Student: The target is a PRC-barrel domain-containing protein from Archaeoglobi: MEMICKFVVKDGKIIGESIDVFENNLIVKSGSDFIGIPLESVVEVDKERITVKDFDESLAKEVGKKWMVEKSKPVSLEELEKMGL

The starting antibody Fv, numbered sequentially along each chain, is: VH: DVQLQESGPSLVKPSQTLSLTCSVTGDSLSAFGESWIRKFPGNRLEYMGYVDVDPDTDYNPSLKSRISITRDTSKNQYYLDLNSVTTEDTATYYCANEFRSYWGQGTLVTVSA VL: DIVLTQSPATLSVTPGNSVSLSCRASQSSGFFLHWYQQKSHESPRLLIKYGYMTKSGIPSRFRGRGRGTRFRLSINSVETEDFGMYFCQQEGPSPDTFGGGTKLEIK

Predicted complex (target, then binder):
Amino acid sequence: MEMICKFVVKDGKIIGESIDVFENNLIVKSGSDFIGIPLESVVEVDKERITVKDFDESLAKEVGKKWMVEKSKPVSLEELEKMGL
Amino acid sequence: DVQLQESGPSLVKPSQTLSLTCSVTGDSLSAFGESWIRKFPGNRLEYMGYVDVDPDTDYNPSLKSRISITRDTSKNQYYLDLNSVTTEDTATYYCANEFRSYWGQGTLVTVSA
Amino acid sequence: DIVLTQSPATLSVTPGNSVSLSCRASQSSGFFLHWYQQKSHESPRLLIKYGYMTKSGIPSRFRGRGRGTRFRLSINSVETEDFGMYFCQQEGPSPDTFGGGTKLEIK
């Protein structure tokens, strides 16, 4: 089941959009913030939504920061050319 | 599922305020913010701004002195006001949800004396 | 503002052939690039989010790739319904910006 580009719902409230999976966490964009929700907190996945149960919010923010650092690592011109870019 | 529709005047005179409404129907997911995007003649798209549910706003700096985006949650409506228009504001105006996965059909607004 | 440069401006193709559309950013956007299709008299249609994430319901012949400042949208075996405008859009430092578009037309 696709885990990305879905609305993430907690307690009936949409908290963001899933944008990646990283180290067993669902990365969620919430406004300008990024958080990582453990995949074990995912209760249900359907066509448009992912429902999650409670998770540690401070740890989720730390995971989001780690993901952003990893995503921002530079890519060489040679590597881009190998990707056909 | 979710439908957005722009409404408002198709003709506005220079120096007036352009006022448009975006009506959201269908799914009750009005918990998302809404944005306004316009398309100029010549196929150039411009992000205008956004209002979220908190309600915080973000405006394109090129418009920030003239633009206001507001919402009425009881009506599921969002509003664009653009002050002091000129002929350069002639465009097709679109509303879209925060994630741009749903768009209205667009409304052409002509600014002409 | 981040400037997005799309190339080519116009791409003529015979249905059944494959194409690749380019979008280049003036600086890194951190991979927050989106692709839209807009046919005549229609609203923009979201195809690809975050460089590679195909929106639900989009045919698998559409594929996105990209890293850093360089992004491409591929359409394998172009169908007649695919002709129209294609725009990239950057979501990162405010404001969001769009590329100038690539017109995909029948050869």

Tutor: All the structures and effects on binding here are a model's predictions, plausible guesses rather than measurements.

Student: What happens with H:D27P/H:N97Y/L:F32Y/L:Y52W?

Tutor: The predicted effect is negative. In the incumbent, the best design so far, H:D27 forms a salt bridge with target R49, and L:F32 rests against target F34, W67 and M68. Proline cannot keep that bridge, and the other mutations add bulk. The model cannot place this design reliably, so the cause stays open.

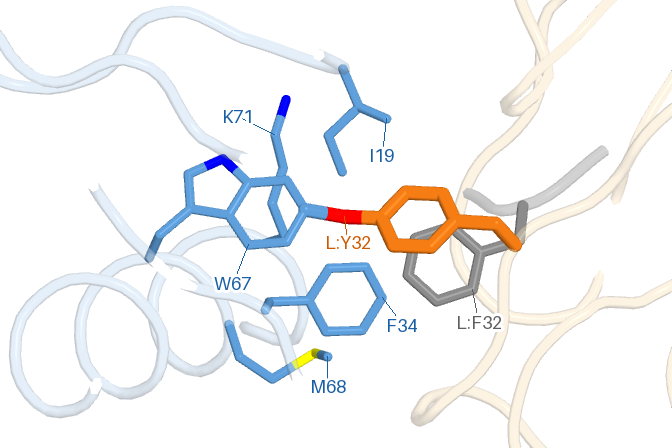
L:F32Y near target F34, W67 and M68, with the old side chain gray, the new one orange and target residues blue. Throughout, dashed lines are the polar contacts of just the one model drawn; the text counts only contacts that most of the models share.

Student: And H:Y102F alone?

Tutor: It is predicted to be harmless. This CDR-H3 tyrosine only grazes target E48, while phenylalanine leans on target F7. Elsewhere L:R67 loses target L80. The hydroxyl seems dispensable, but the incumbent stays.

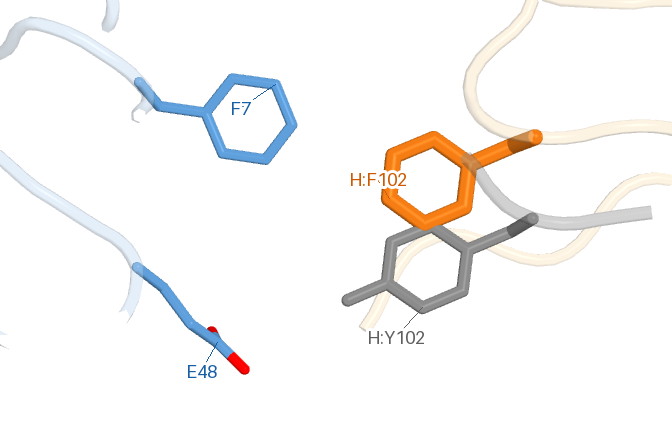
H:Y102F with target F7 and E48.

Student: How about H:L29R/H:F32T/H:Y102F/L:S56Y?

Tutor: The calculation sees little difference. L:Y56 gains packing against target K47, but H:T32 keeps only I14 of the target's F7 and I14 pair, and H:R29 brings a positive charge near target R49. Gains and losses may cancel.

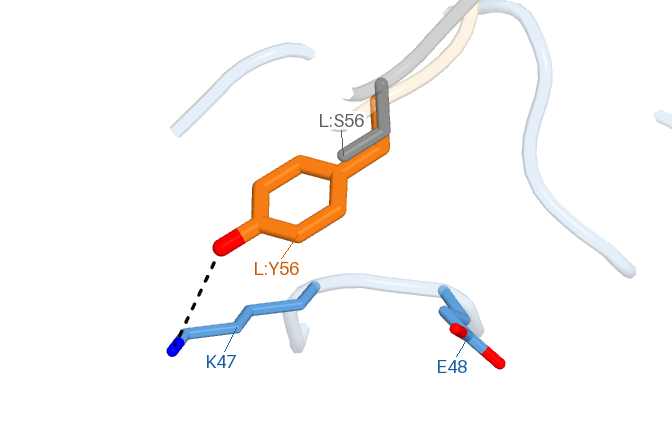
L:S56Y with target K47 and E48.

Student: What does L:G92F do to the starting design?

Tutor: Predicted binding is essentially unchanged. Neither glycine nor phenylalanine at this CDR-L3 position makes lasting contact with the target. A few contacts shift elsewhere, and the mutation is not kept.

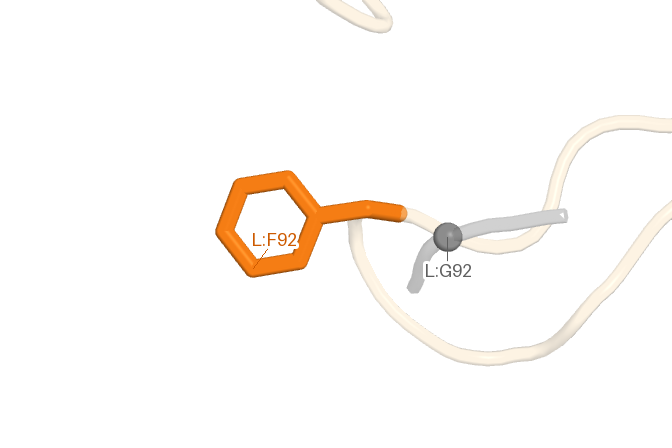
L:G92F, with no target residue close enough to show.

Student: What about H:F32I/L:F32G?

Tutor: The pair is predicted to be harmless, without improving on the incumbent. H:I32 holds target I14 but loses F7. L:G32 gives up target F34, W67 and M68, yet neighbouring L:F31 takes over all three, which probably cushions the loss.

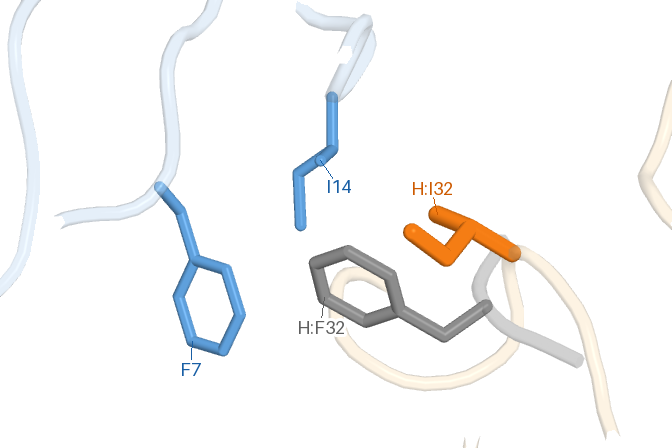
H:F32I with target F7 and I14.

Student: How does H:F99Y/L:F31T/L:F32M/L:E91D fare?

Tutor: It is predicted to bind more tightly and becomes the incumbent. H:Y99 keeps the phenylalanine's contacts with target F7, G16 and E17. Flexible L:M32 lies against target K29 and F34, while L:T31 brushes W67. The shorter L:D91 loses the salt bridge to target K29.

The binder also shifts: L:Y50 gains target C5 and E17, L:M53 gains E2, and H:D27 loses its bridge to R49. Better seating may outweigh the two lost bridges, but no single mutation can take the credit.

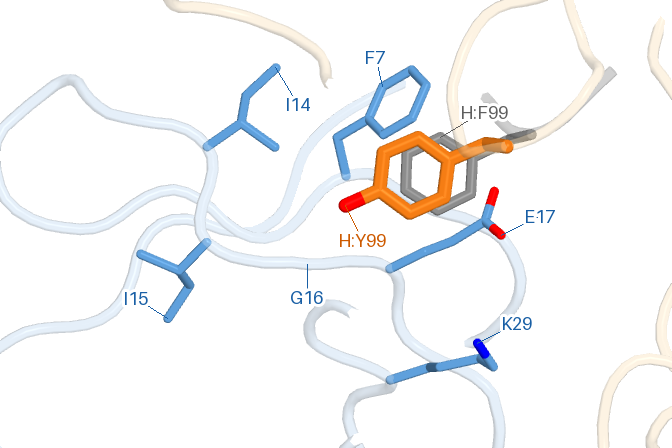
H:F99Y with target F7, G16, E17 and their neighbours.

Student: From there, H:F32Y/L:S29V/L:M32L/L:M53T?

Tutor: The predicted effect is neutral, so none is kept. H:Y32 still covers target F7 and I14, and L:V29 makes no stable contact. L:L32 keeps target F34 but loses K29, which L:D91 now leans on. The smaller L:T53 retains target C5 while giving up E2 and I4.

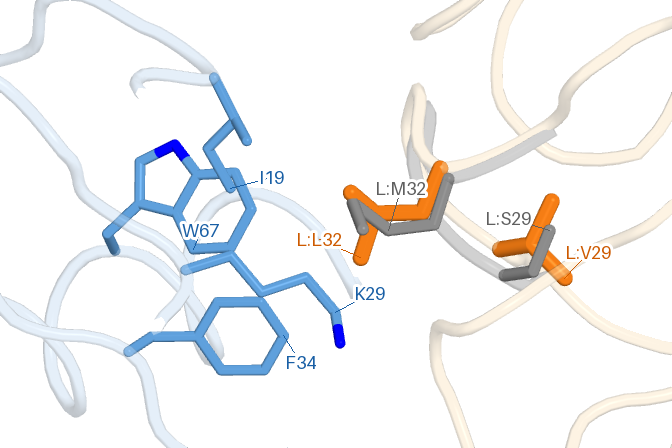
L:M32L and L:S29V with target I19, K29, F34 and W67.

Student: What about H:F32K/L:D91L?

Tutor: This design is much less likely to bind, by the model, which finds no dependable placement for it. Lysine puts a charge where H:F32 meets the hydrophobic target residues F7 and I14, and leucine removes a negative charge near target K29. Either could be costly.

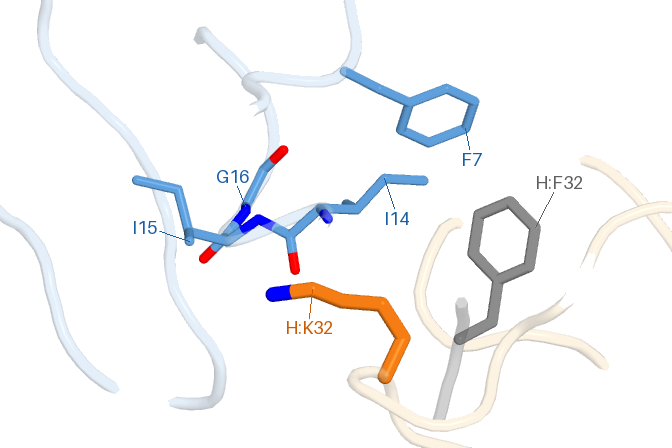
H:F32K laid onto the incumbent's pose, with target F7, I14, I15 and G16.

Student: And L:G92F on the present incumbent?

Tutor: Here it is predicted to be helpful, and it is carried forward. Where glycine offered no lasting contact, the ring now sits against target F34 and M68, a good match for its hydrophobic face. The same mutation was neutral in the starting design, so the shifted pose or the altered neighbours presumably let it reach this patch.

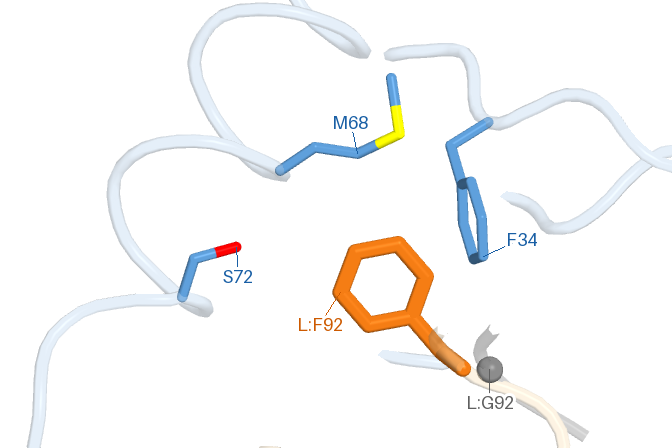
L:G92F with target F34, M68 and S72.

Student: What comes of H:A31T/H:D52R/L:S28Y/L:Y52L?

Tutor: The calculation rates it about level, and the incumbent stays. L:Y28 packs against target K71 and S72 and hydrogen-bonds to the K71 backbone, while H:R52 bonds to target S30. However, H:T31 loosens contact with target I14, L:L52 loses a faint contact, and H:Y50 and H:E98 lose bonds to the target backbone at S32 and G31. It looks like an even trade.

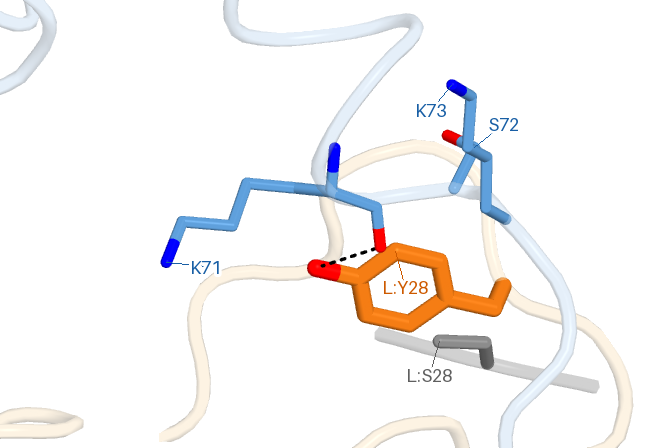
L:S28Y with target K71, S72 and K73.

Student: And L:D96W?

Tutor: It is predicted to be harmless but no better. Neither residue engages the target, so the large ring has nothing there to cover. The same two backbone hydrogen bonds disappear without evident cost.

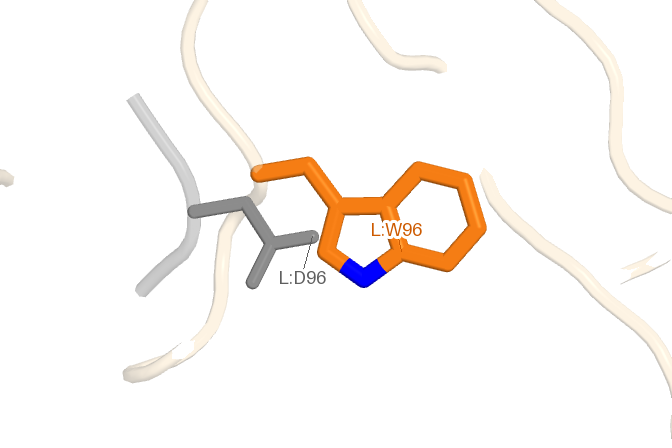
L:D96W, with no target residue near enough to draw.

Student: How about H:A31S/L:G30A?

Tutor: This pair is favored by the calculation and becomes the incumbent. L:G30 merely skimmed target K71, whereas alanine's methyl group fits against target W67 and M68. H:S31 has less contact with target I14 than alanine had, and those two backbone bonds go again. The added CDR-L1 packing is the likelier source of the gain, though the mutations are not tested separately.

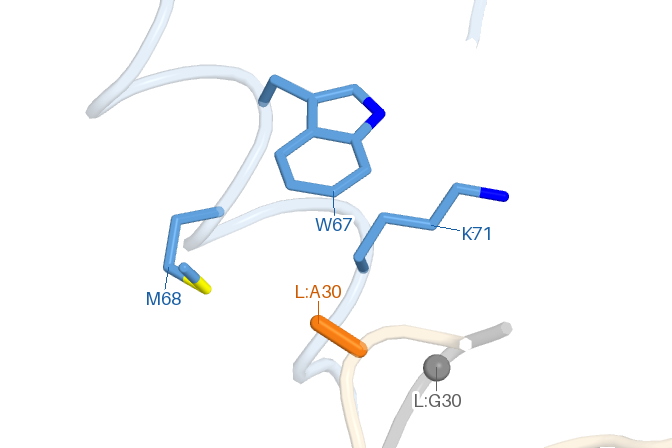
L:G30A with target W67, M68 and K71.

Student: What does H:L29Q/L:K49Y do?

Tutor: It is predicted to bind far more weakly, with no trustworthy arrangement of the complex. H:L29 has no persistent target contact, but the framework residue L:K49 lies against target C5 and forms a salt bridge with E17. Tyrosine cannot replace that charge, making it the main suspect, although H:L29Q could also disturb its own loop.

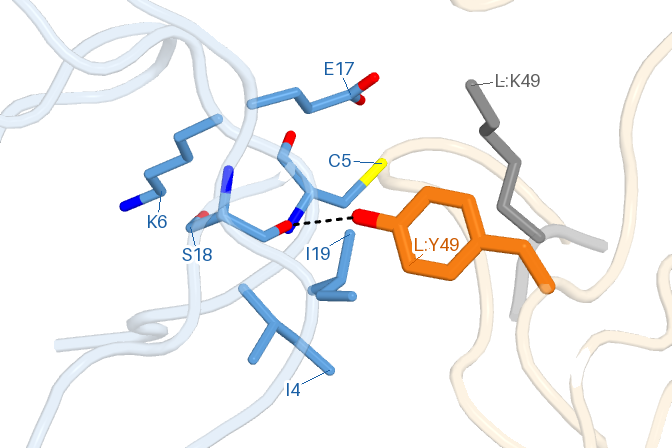
L:K49Y with target C5, E17 and nearby residues.

Student: And L:P93E?

Tutor: The predicted effect is positive, so it joins the incumbent. Neither side chain holds on to the target, and direct contacts don't explain the result. Elsewhere, H:D54 gains a salt bridge with target K13, while H:Y50 and L:S28 bond to the target backbone at S32 and K71. Replacing the rigid proline may let the loop, and so the binder, settle differently.

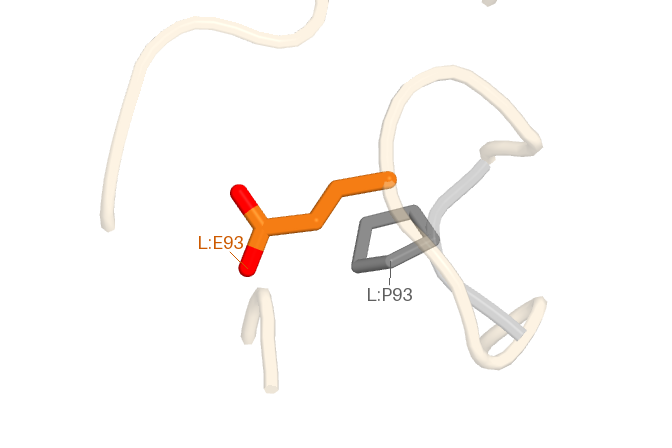
L:P93E, with no target residue within drawing range.

Student: What about H:S31H/H:E98Q/L:K55W/L:F92G?

Tutor: The calculation strongly disfavors it. L:F92 by now contacts target F34, W67, M68 and K71, and glycine abandons them all. L:W55 adds packing on target C5, H:H31 still only brushes I14, and H:Q98 loses a slight contact with G31. Removing the ring probably matters most, given its predicted benefit when added alone to an earlier incumbent.

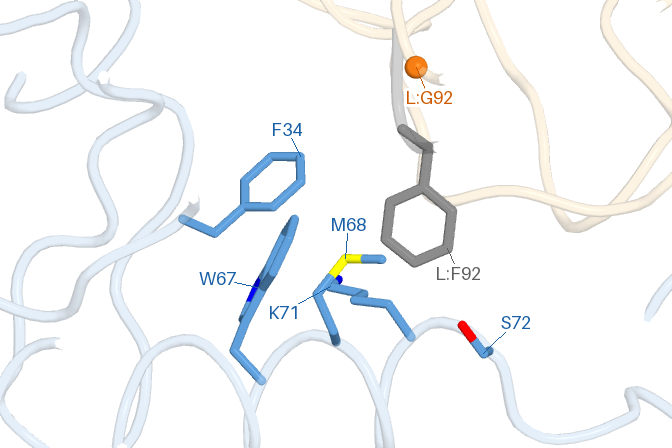
L:F92G with target F34, W67, M68, K71 and S72.

Student: How does L:Y50M/L:F92Y compare?

Tutor: It is predicted to be harmful. L:M50 keeps the packing on target C5, E17 and I19 but loses tyrosine's hydrogen bond to E17. L:Y92 gains bonds to target S72 and the M68 backbone while losing K71, and the bridge from H:D54 to target K13 goes too. Extra hydrogen bonds do not guarantee a better design, though either mutation could be responsible.

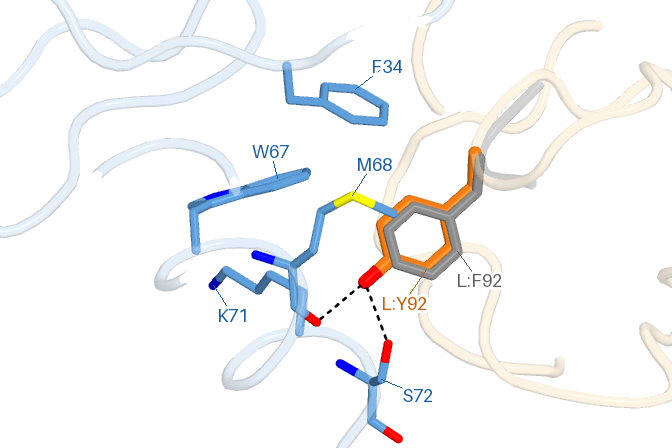
L:F92Y with target F34, W67, M68, K71 and S72.

Student: And L:A30M/L:Y52D/L:M53T/L:F92Y?

Tutor: Predicted binding is much weaker. L:M30 reaches the same target W67 and K71 as alanine, while L:Y92 retains only M68, perhaps because the two larger side chains crowd each other. L:D52 and L:T53 both lose contact with target E2, and the bridge to K13 disappears. The blame cannot be divided among the mutations.

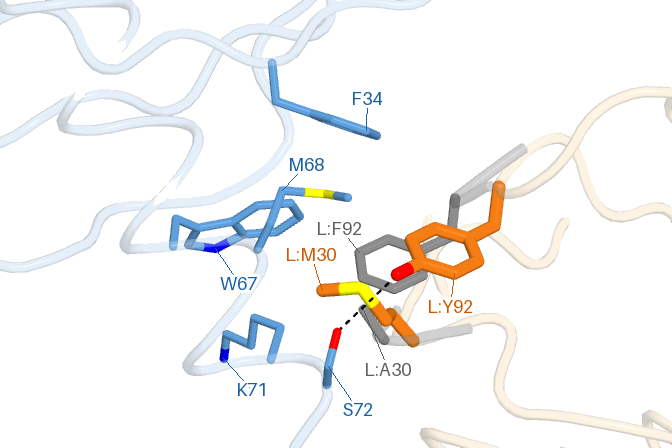
L:F92Y and L:A30M with target F34, W67, M68, K71 and S72.

Student: Which design comes out best overall?

Tutor: The one carrying H:A31S/H:F99Y/L:G30A/L:F31T/L:F32M/L:E91D/L:G92F/L:P93E. It is predicted to bind far more tightly than the start, with a confidently modelled interface: VH: DVQLQESGPSLVKPSQTLSLTCSVTGDSLSSFGESWIRKFPGNRLEYMGYVDVDPDTDYNPSLKSRISITRDTSKNQYYLDLNSVTTEDTATYYCANEYRSYWGQGTLVTVSA VL: DIVLTQSPATLSVTPGNSVSLSCRASQSSATMLHWYQQKSHESPRLLIKYGYMTKSGIPSRFRGRGRGTRFRLSINSVETEDFGMYFCQQDFESPDTFGGGTKLEIK

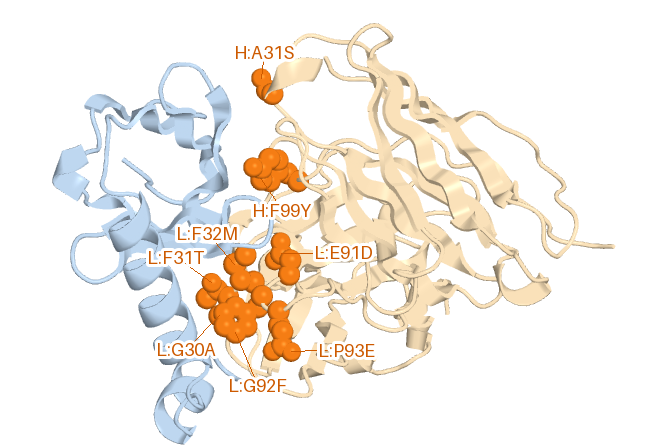
The final complex, with the target pale blue, the binder pale orange and the side chains changed from the start as orange spheres.

Student: So what does this target want from a binder?

Tutor: The predictions favor hydrophobic cover for the target patch around F34, W67 and M68: phenylalanine at L:92, methionine or leucine at L:32, and a small alanine at L:30. Glutamate is favored over proline at L:93, apparently indirectly.

At target E17, they favor a positive charge from L:K49 and a hydrogen bond from L:Y50. H:Y99 and H:F32 cover target F7 and I14, although H:32 tolerates several uncharged replacements. Acidic H:D54 and L:D91 sit by target K13 and K29. The framework arginines L:R65, L:R67, L:R70 and L:R72 hold the target's C-terminal stretch, but no design tests them.

The predictions argue against removing the L:92 ring or the partners of target E17, and against pairing lysine at H:32 with leucine at L:91, though these warnings all come from combined mutations. Added bulk that reaches no target surface brings no predicted gain.